# Substitutions in an antibody Fv against the toxin RelE

The target was the bacterial addiction module toxin RelE: MWVLERSPFLDGKLKRLNKNHPAETKAMLENLDKYLKALNEGANPINIQAGWIHHEPDGIKALDQKGTKGKPAQTRLYIFPAESSRQLHVITAGDKSSQRTDIQESRDYIKPLKERKHGKTV

The starting Fv, numbered sequentially along its heavy (H:) and light (L:) chains, was: VH: QVQLVQSGAEVKKPGSSVKVSCKASGGTFNNYAISWVRQAPGQGLEWMGRIIPASGDTNYAQKFQGRVTITADKSTSTAYMELSSLRSEDTAVYYCARGGGGFLFFYSIFAYWGQGTLVTVSS VL: DIQMTQSPSSVSASVGDRVTITCRASQGMISSLAWYQQTPGKAPKLLIYAANKLASGVPSRFSGSGSGTDFTLTISSLQPEDFATYYCQQFDLFGATFGPGTKVDIK

Predicted starting complex, target first:
Amino acid sequence: MWVLERSPFLDGKLKRLNKNHPAETKAMLENLDKYLKALNEGANPINIQAGWIHHEPDGIKALDQKGTKGKPAQTRLYIFPAESSRQLHVITAGDKSSQRTDIQESRDYIKPLKERKHGKTV
Amino acid sequence: QVQLVQSGAEVKKPGSSVKVSCKASGGTFNNYAISWVRQAPGQGLEWMGRIIPASGDTNYAQKFQGRVTITADKSTSTAYMELSSLRSEDTAVYYCARGGGGFLFFYSIFAYWGQGTLVTVSS
Amino acid sequence: DIQMTQSPSSVSASVGDRVTITCRASQGMISSLAWYQQTPGKAPKLLIYAANKLASGVPSRFSGSGSGTDFTLTISSLQPEDFATYYCQQFDLFGATFGPGTKVDIK
Repeated sequence: MWVLERSPFLDGKLKRLNKNHPAETKAMLENLDKYLKALNEGANPINIQAGWIHHEPDGIKALDQKGTKGKPAQTRLYIFPAESSRQLHVITAGDKSSQRTDIQESRDYIKPLKERKHGKTV
Repeated sequence: QVQLVQSGAEVKKPGSSVKVSCKASGGTFNNYAISWVRQAPGQGLEWMGRIIPASGDTNYAQKFQGRVTITADKSTSTAYMELSSLRSEDTAVYYCARGGGGFLFFYSIFAYWGQGTLVTVSS
Repeated sequence: DIQMTQSPSSVSASVGDRVTITCRASQGMISSLAWYQQTPGKAPKLLIYAANKLASGVPSRFSGSGSGTDFTLTISSLQPEDFATYYCQQFDLFGATFGPGTKVDIK
């Protein structure tokens, strides 16, 4: 079974996002639960498709706020499914204004994980 | 199997501090929020605060802000709660508690509980 | 902070009775609600999370319902082991608030 991992900076970002966008934050976490269930049912991460999943560089996925009623803000939760370890990393979260920065932070976070898989060490 | 084992009962004087430990076993420590909940004799449950060991992030209930400090030692898989400036009304059983996996992973909801630690504050 | 109330504060009931306990939050939140059972001298036990989902190993005679500010725990047919105190709890990403409890006593 897949195990959730939280990055060291996730919870500060979730706290800020939840203060400003509580409904959207709940929707993203419900979408994360759906994603985790698909992984645990044996789906390959590349084959998990939905309107609330955005595929970002380096195998990073962004789960959005769909499921929120009204006119929700655009929010995203950034994740990385590490297949060899069966760890689903939950990296960072943000709104539309921070997406570029959030994607780069996510890429920086997973870089050591990919280098360790290929036998590289620090 | 996840287990939370707490330190033993304590008797304290008013104005002193107490530090209760909670050692986790049978699961990953760093990823799960550890909360502290107290219960005065014959009274209800009262959430005090929590820590996420991976980040060191803490939140405290307003009532305890300024008097409670929650810490974690990742190398020993142990969380601590320290309550200062003790008064007689702080006499209670103090529980540590942990969330579950999946949806529960991100929330302060308690699937696992320690056995409780009685702290008695008497003059 | 969210304030929680429960009613009734206590109820006397017989084995086989249907028992209904209500919980009210001071404001509606996207956070959901949990219910705990506590017998004297023991730590609380999670019964229900997300308002209506049974925790592992909890008998199907327990059910939860509600949304917004009003929530209900129902025991469809009370058993001898169900005489305990029941707490609702609002939860979110950062903290929790417990209700004051409802004691279920044997009649």

All structures and binding effects described here were predicted by computation, and none was measured.

## H:F106->L and L:L93->I

In the starting design, H:F106 in CDR-H3 lay against the target's L10, L14, L29, L32 and V90 (target residues carry no prefix). L:L93 in CDR-L3 contacted N18 and L29. Predicted binding favored the starting design, which remained the best design so far. L:I93 traded N18 for L14, while H:L106 only grazed the target, suggesting that leucine was too small for this hydrophobic patch.

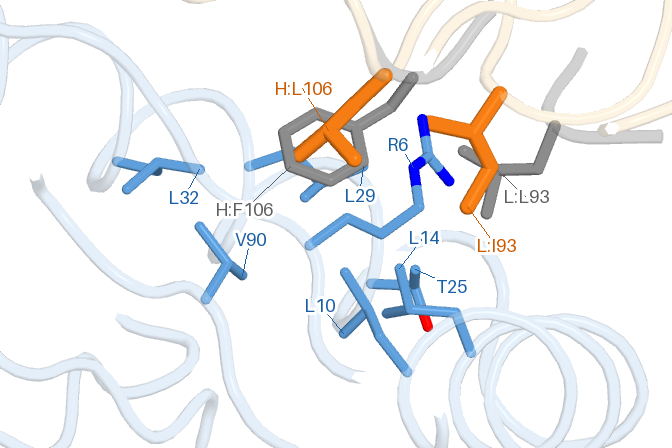
H:F106->L and L:L93->I near target L10, L14, L29 and L32, with old side chains gray, new ones orange and target residues blue. Only one of the repeated predictions is pictured each time, with dashes for its possible hydrogen bonds; a bond that most other predictions lack is treated as absent in the text.

## H:S55->F and L:F94->L

H:S55 in CDR-H2 touched P8, and L:F94 in CDR-L3 rested against K15 and N18. The modelled candidate placed below the best design so far. The binder shifted, bringing H:F55 to R6, L14 and V90, while L:L94 only brushed N18 and the salt bridge from H:D57 to K15 disappeared. The new ring may have drawn the binder out of register.

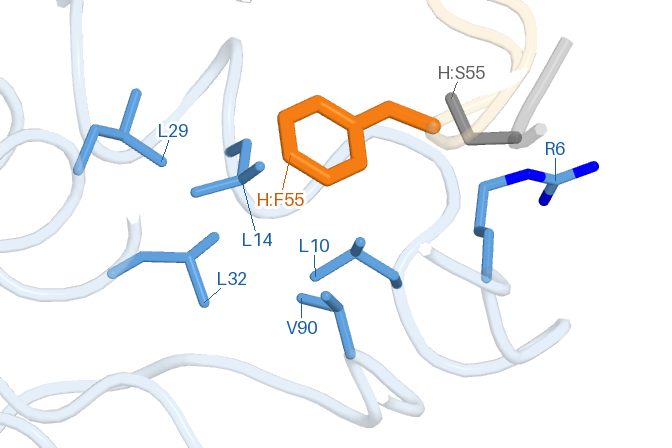
H:S55->F near target R6, L14 and V90, with the old binder superimposed on the new pose.

## H:S55->D and H:F106->L

These substitutions changed the serine beside P8 and the ring on the hydrophobic patch. They were predicted to impair binding severely. The candidate could not be placed reliably on the target, so no contacts explained the result, although the smaller side chain at H:106 plausibly contributed.

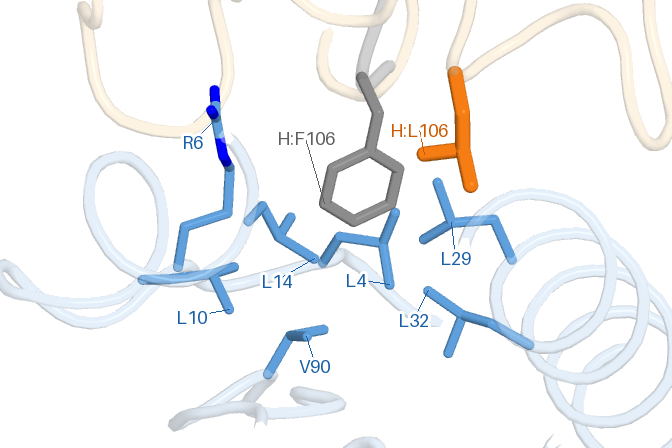
H:F106->L near target L10, L14, L29, L32 and V90.

## H:N31->E and H:F106->A

H:N31 in CDR-H1 hydrogen-bonded to E5 and the R6 backbone, and H:F106 covered the leucine cluster. In predicted binding, the best design so far held a large advantage. No dependable pose emerged. Alanine would leave the cluster uncovered, and glutamate would bring a like charge toward E5 while removing a hydrogen-bond donor.

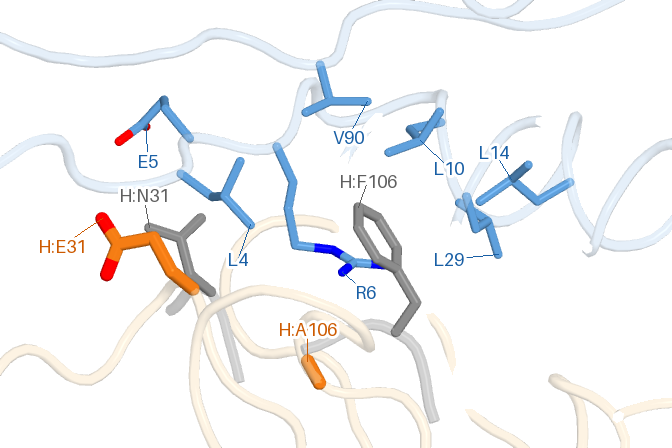
H:N31->E and H:F106->A near target E5, R6, L10 and L14.

## H:G102->A and L:I30->T

H:G102 in CDR-H3 lightly touched L4, D33 and L36. L:I30 in CDR-L1 contacted P22 and K26, with a backbone hydrogen bond to K26. The prediction put this candidate below the best design so far. H:A102 settled against L32, D33 and L36 and made a backbone hydrogen bond to D33. However, L:T30 kept only faint contact, and H:N59 lost its hydrogen bond to K15, so the losses may have outweighed the gain.

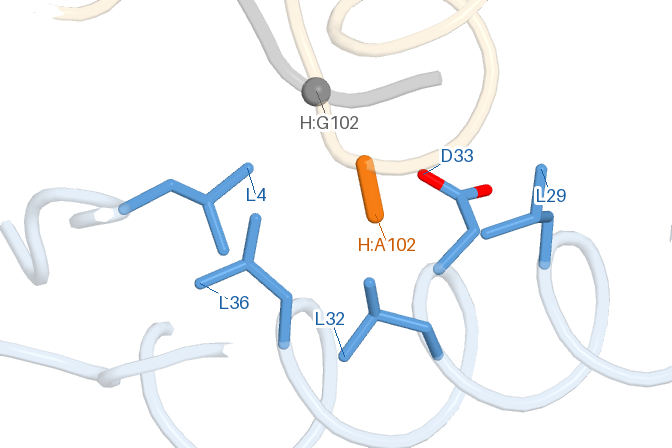
H:G102->A near target L32, D33 and L36.

## H:I52->Y and H:F106->V

H:I52 in CDR-H2 sat against R6 and D11, next to the patch held by H:F106. The pair appeared to weaken predicted binding greatly. The binding mode was uncertain, but valine probably lacked the reach of phenylalanine, and tyrosine may have crowded R6 and D11.

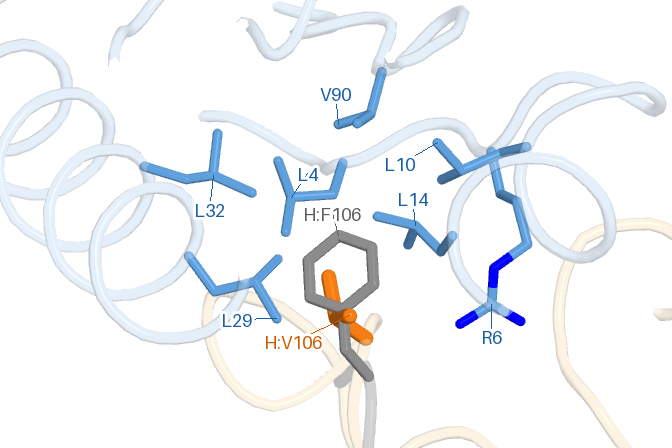
H:F106->V near target L10, L14, L29, L32 and V90.

## H:F106->M and L:L93->T

Both original residues touched L29, with H:F106 also covering the rest of the patch and L:L93 reaching N18. The computed comparison favored the best design so far. H:M106 left the patch for L4, H:F103 moved toward L4 and L10, and L:T93 made only glancing contacts. A flexible methionine apparently did not hold the loop in place as the ring had.

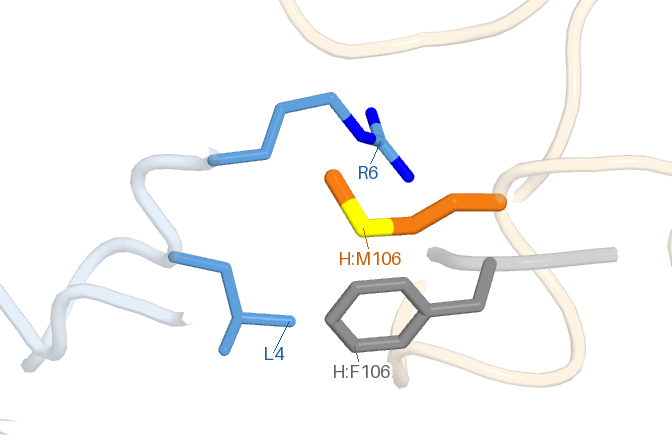
H:F106->M near target L4 and R6, with the old binder superimposed on the new pose.

## L:I30->F and L:L93->N

L:I30 had contacted P22 and K26, and L:L93 had contacted N18 and L29. Modelling placed the candidate far below the best design so far. L:F30 merely skimmed K26 and E30, while L:N93 kept the leucine's partners. A polar amide against L29 may have been costly, but the contacts did not fully explain so large a drop.

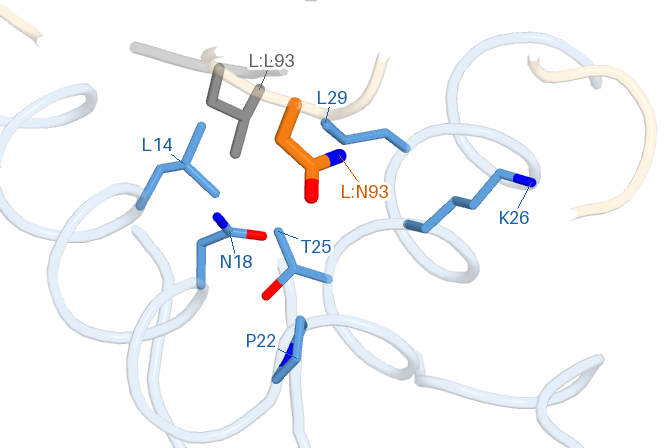
L:L93->N near target N18 and L29.

## H:Y107->P and L:I30->Y

H:Y107 in CDR-H3 leaned on L29, and L:I30 lay along P22 and K26. These substitutions were predicted to impair binding sharply. Without a trustworthy pose, the cause stayed open. Proline would remove the aromatic cover from L29 and could distort the backbone beside H:F106.

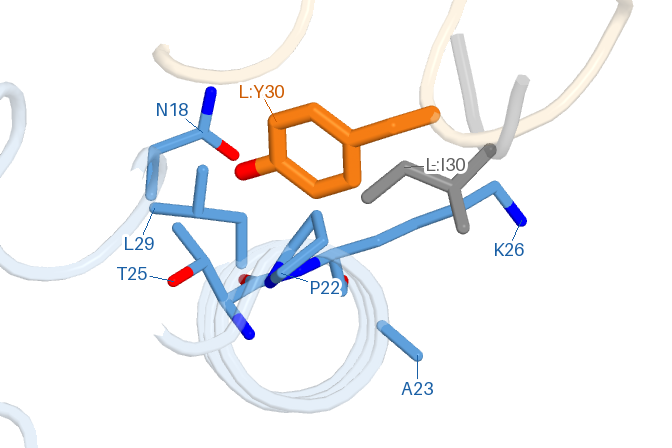
L:I30->Y near target P22, K26 and L29.

## H:S55->Q and H:F105->W

H:S55 bordered P8, and H:F105 in CDR-H3 lay against L4 and R6. Predicted binding strongly favored the best design so far. The model found no convincing placement. Both replacements were larger, so crowding was a possible cause.

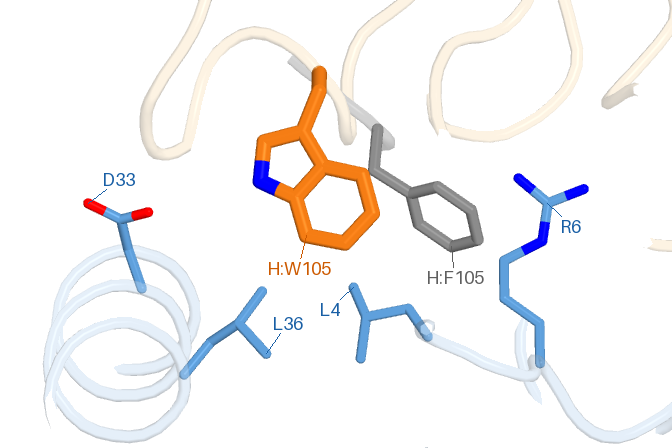
H:F105->W near target L4 and R6.

## H:F106->W and L:F94->D

H:F106 occupied the hydrophobic patch, while L:F94 contacted K15 and N18. The candidate fell below the best design so far in the prediction. H:W106 kept the patch and added R6, and L:D94 touched only K15. The hydrogen bonds from H:N31 to E5 and from H:N59 to K15 were lost, although H:N31 gained one to the L4 backbone. The larger ring may have disturbed the surrounding polar contacts.

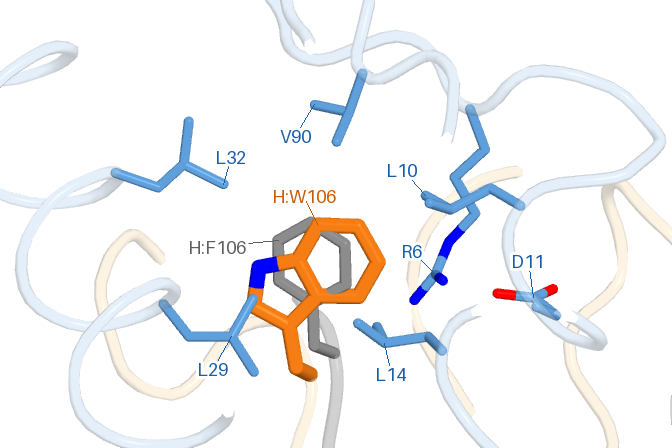
H:F106->W near target R6, L10, L14, L29, L32 and V90.

## H:A33->D and H:F106->W

H:A33 in CDR-H1 grazed R6, beside the patch under H:F106. This pair appeared to reduce modelled binding. H:D33 formed no lasting contact, despite the nearby arginine. H:W106 spread onto L4 and R6, while H:N31 lost a hydrogen bond to the R6 backbone and H:D57 lost its salt bridge to K15. Broader coverage by tryptophan again seemed to come at a polar cost.

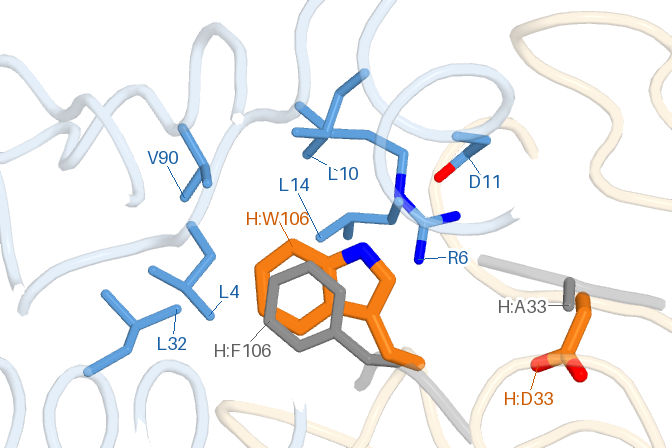
H:A33->D and H:F106->W near target L4, R6, L10 and L14.

## H:G102->S and H:Y107->N

H:G102 lay loosely by L4, D33 and L36, and H:Y107 covered L29. The computed advantage went to the best design so far by a wide margin. No reliable complex was obtained. Asparagine would shield L29 poorly, and losing glycine may have restricted the loop.

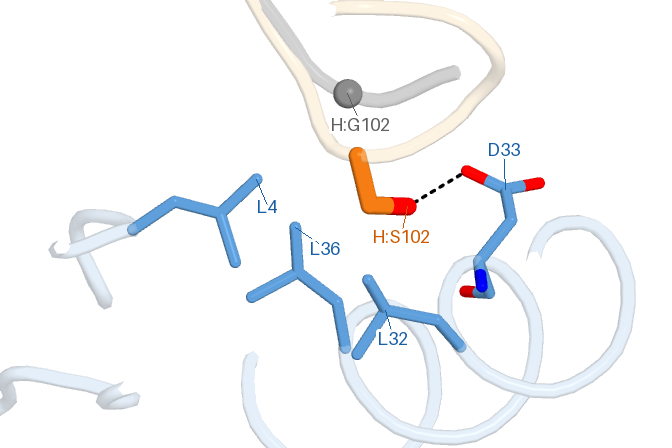
H:G102->S near target L4, L32, D33 and L36.

## H:G102->D and H:Y107->H

The same glycine near D33 and tyrosine on L29 were replaced. The prediction put the candidate well below the best design so far. Its pose was unresolved, but aspartate could repel the target's D33, and histidine offered L29 a smaller, more polar ring.

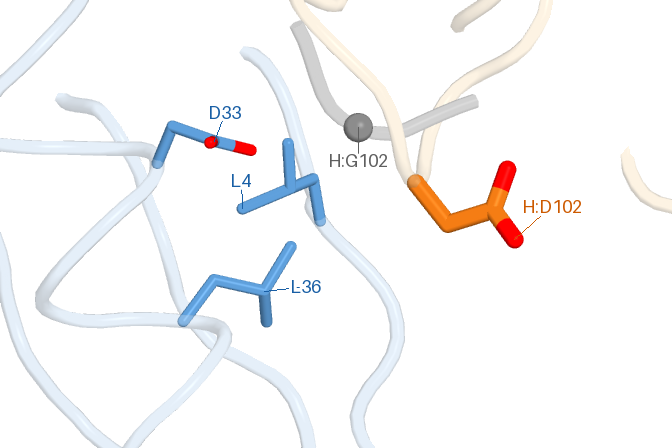
H:G102->D near target L4, D33 and L36.

## L:I30->T and L:S32->W

L:I30 contacted P22 and K26, whereas its CDR-L1 neighbor L:S32 had no consistent partner. The pair was predicted to improve binding, and the candidate became the best design so far. L:T30 retained P22, L:W32 lay against K26 and E30, and H:N31 gained a hydrogen bond to the L4 backbone. The indole probably added useful surface against the aliphatic stems of K26 and E30, though neither substitution was tested alone.

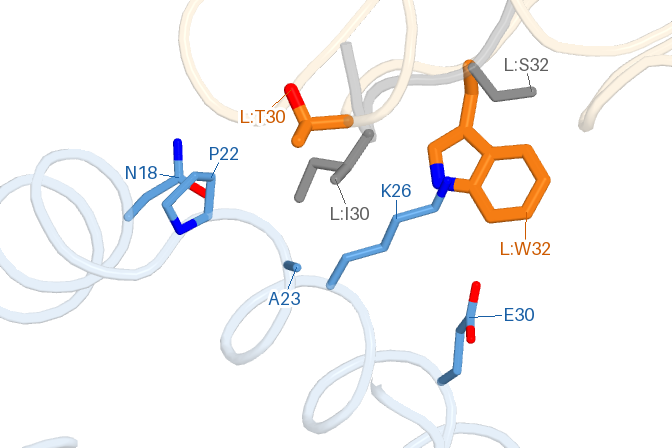
L:I30->T and L:S32->W near target P22, K26 and E30.

## H:F103->N and L:F94->Q

In the design carrying L:T30 and L:W32, H:F103 in CDR-H3 made a backbone hydrogen bond to D33, and L:F94 contacted K15 and N18. Predicted binding favored the candidate over the best design so far, and both substitutions were kept. H:N103 rested against D33, L:Q94 only brushed K15 and N18, H:S55 gained D11, and L:W32 lost K26. Amides may have suited these polar surroundings better than phenyl rings, but the contacts did not clearly explain the gain.

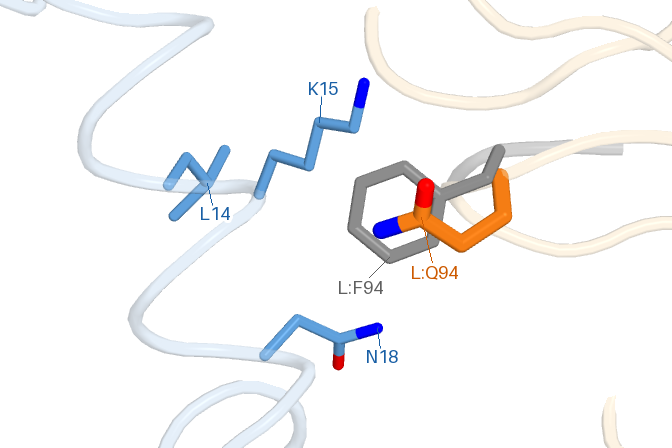
L:F94->Q near target L14, K15 and N18.

## The final design

The best design overall combined H:F103->N, L:I30->T, L:S32->W and L:F94->Q, and its predicted binding was far better than that of the start. Its interface was modelled with moderate confidence, and L:T30, L:W32 and L:Q94 were not among its firm contacts.

Its sequence was: VH: QVQLVQSGAEVKKPGSSVKVSCKASGGTFNNYAISWVRQAPGQGLEWMGRIIPASGDTNYAQKFQGRVTITADKSTSTAYMELSSLRSEDTAVYYCARGGGGNLFFYSIFAYWGQGTLVTVSS VL: DIQMTQSPSSVSASVGDRVTITCRASQGMTSWLAWYQQTPGKAPKLLIYAANKLASGVPSRFSGSGSGTDFTLTISSLQPEDFATYYCQQFDLQGATFGPGTKVDIK

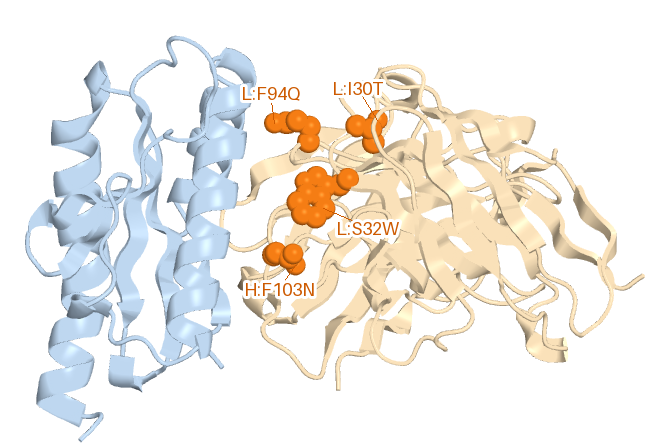
The final complex, with the target pale blue, the binder pale orange and side chains differing from the start as orange spheres.

## What the predictions favored against RelE

The predictions favored phenylalanine at H:106 on the patch formed by L10, L14, L29, L32 and V90, flanked by H:F105 on L4 and R6 and by L:L93 on N18 and L29. Polar residues surrounded this core: H:N31 bonded to the L4 and R6 backbone, H:S55 to D11, and H:N59 and the H:T58 backbone to K15. H:I52 added contact with R6 and D11. At the edges, the favored combinations were threonine at L:30 with tryptophan at L:32, and neutral amides at H:103 and L:94.

Because substitutions always came in pairs, individual effects remained inferences. The predictions argued against shrinking or enlarging H:F106, replacing H:G102 or H:Y107, enlarging H:S55, or putting an aromatic ring at L:30. Every candidate that introduced an acidic side chain also had weaker predicted binding.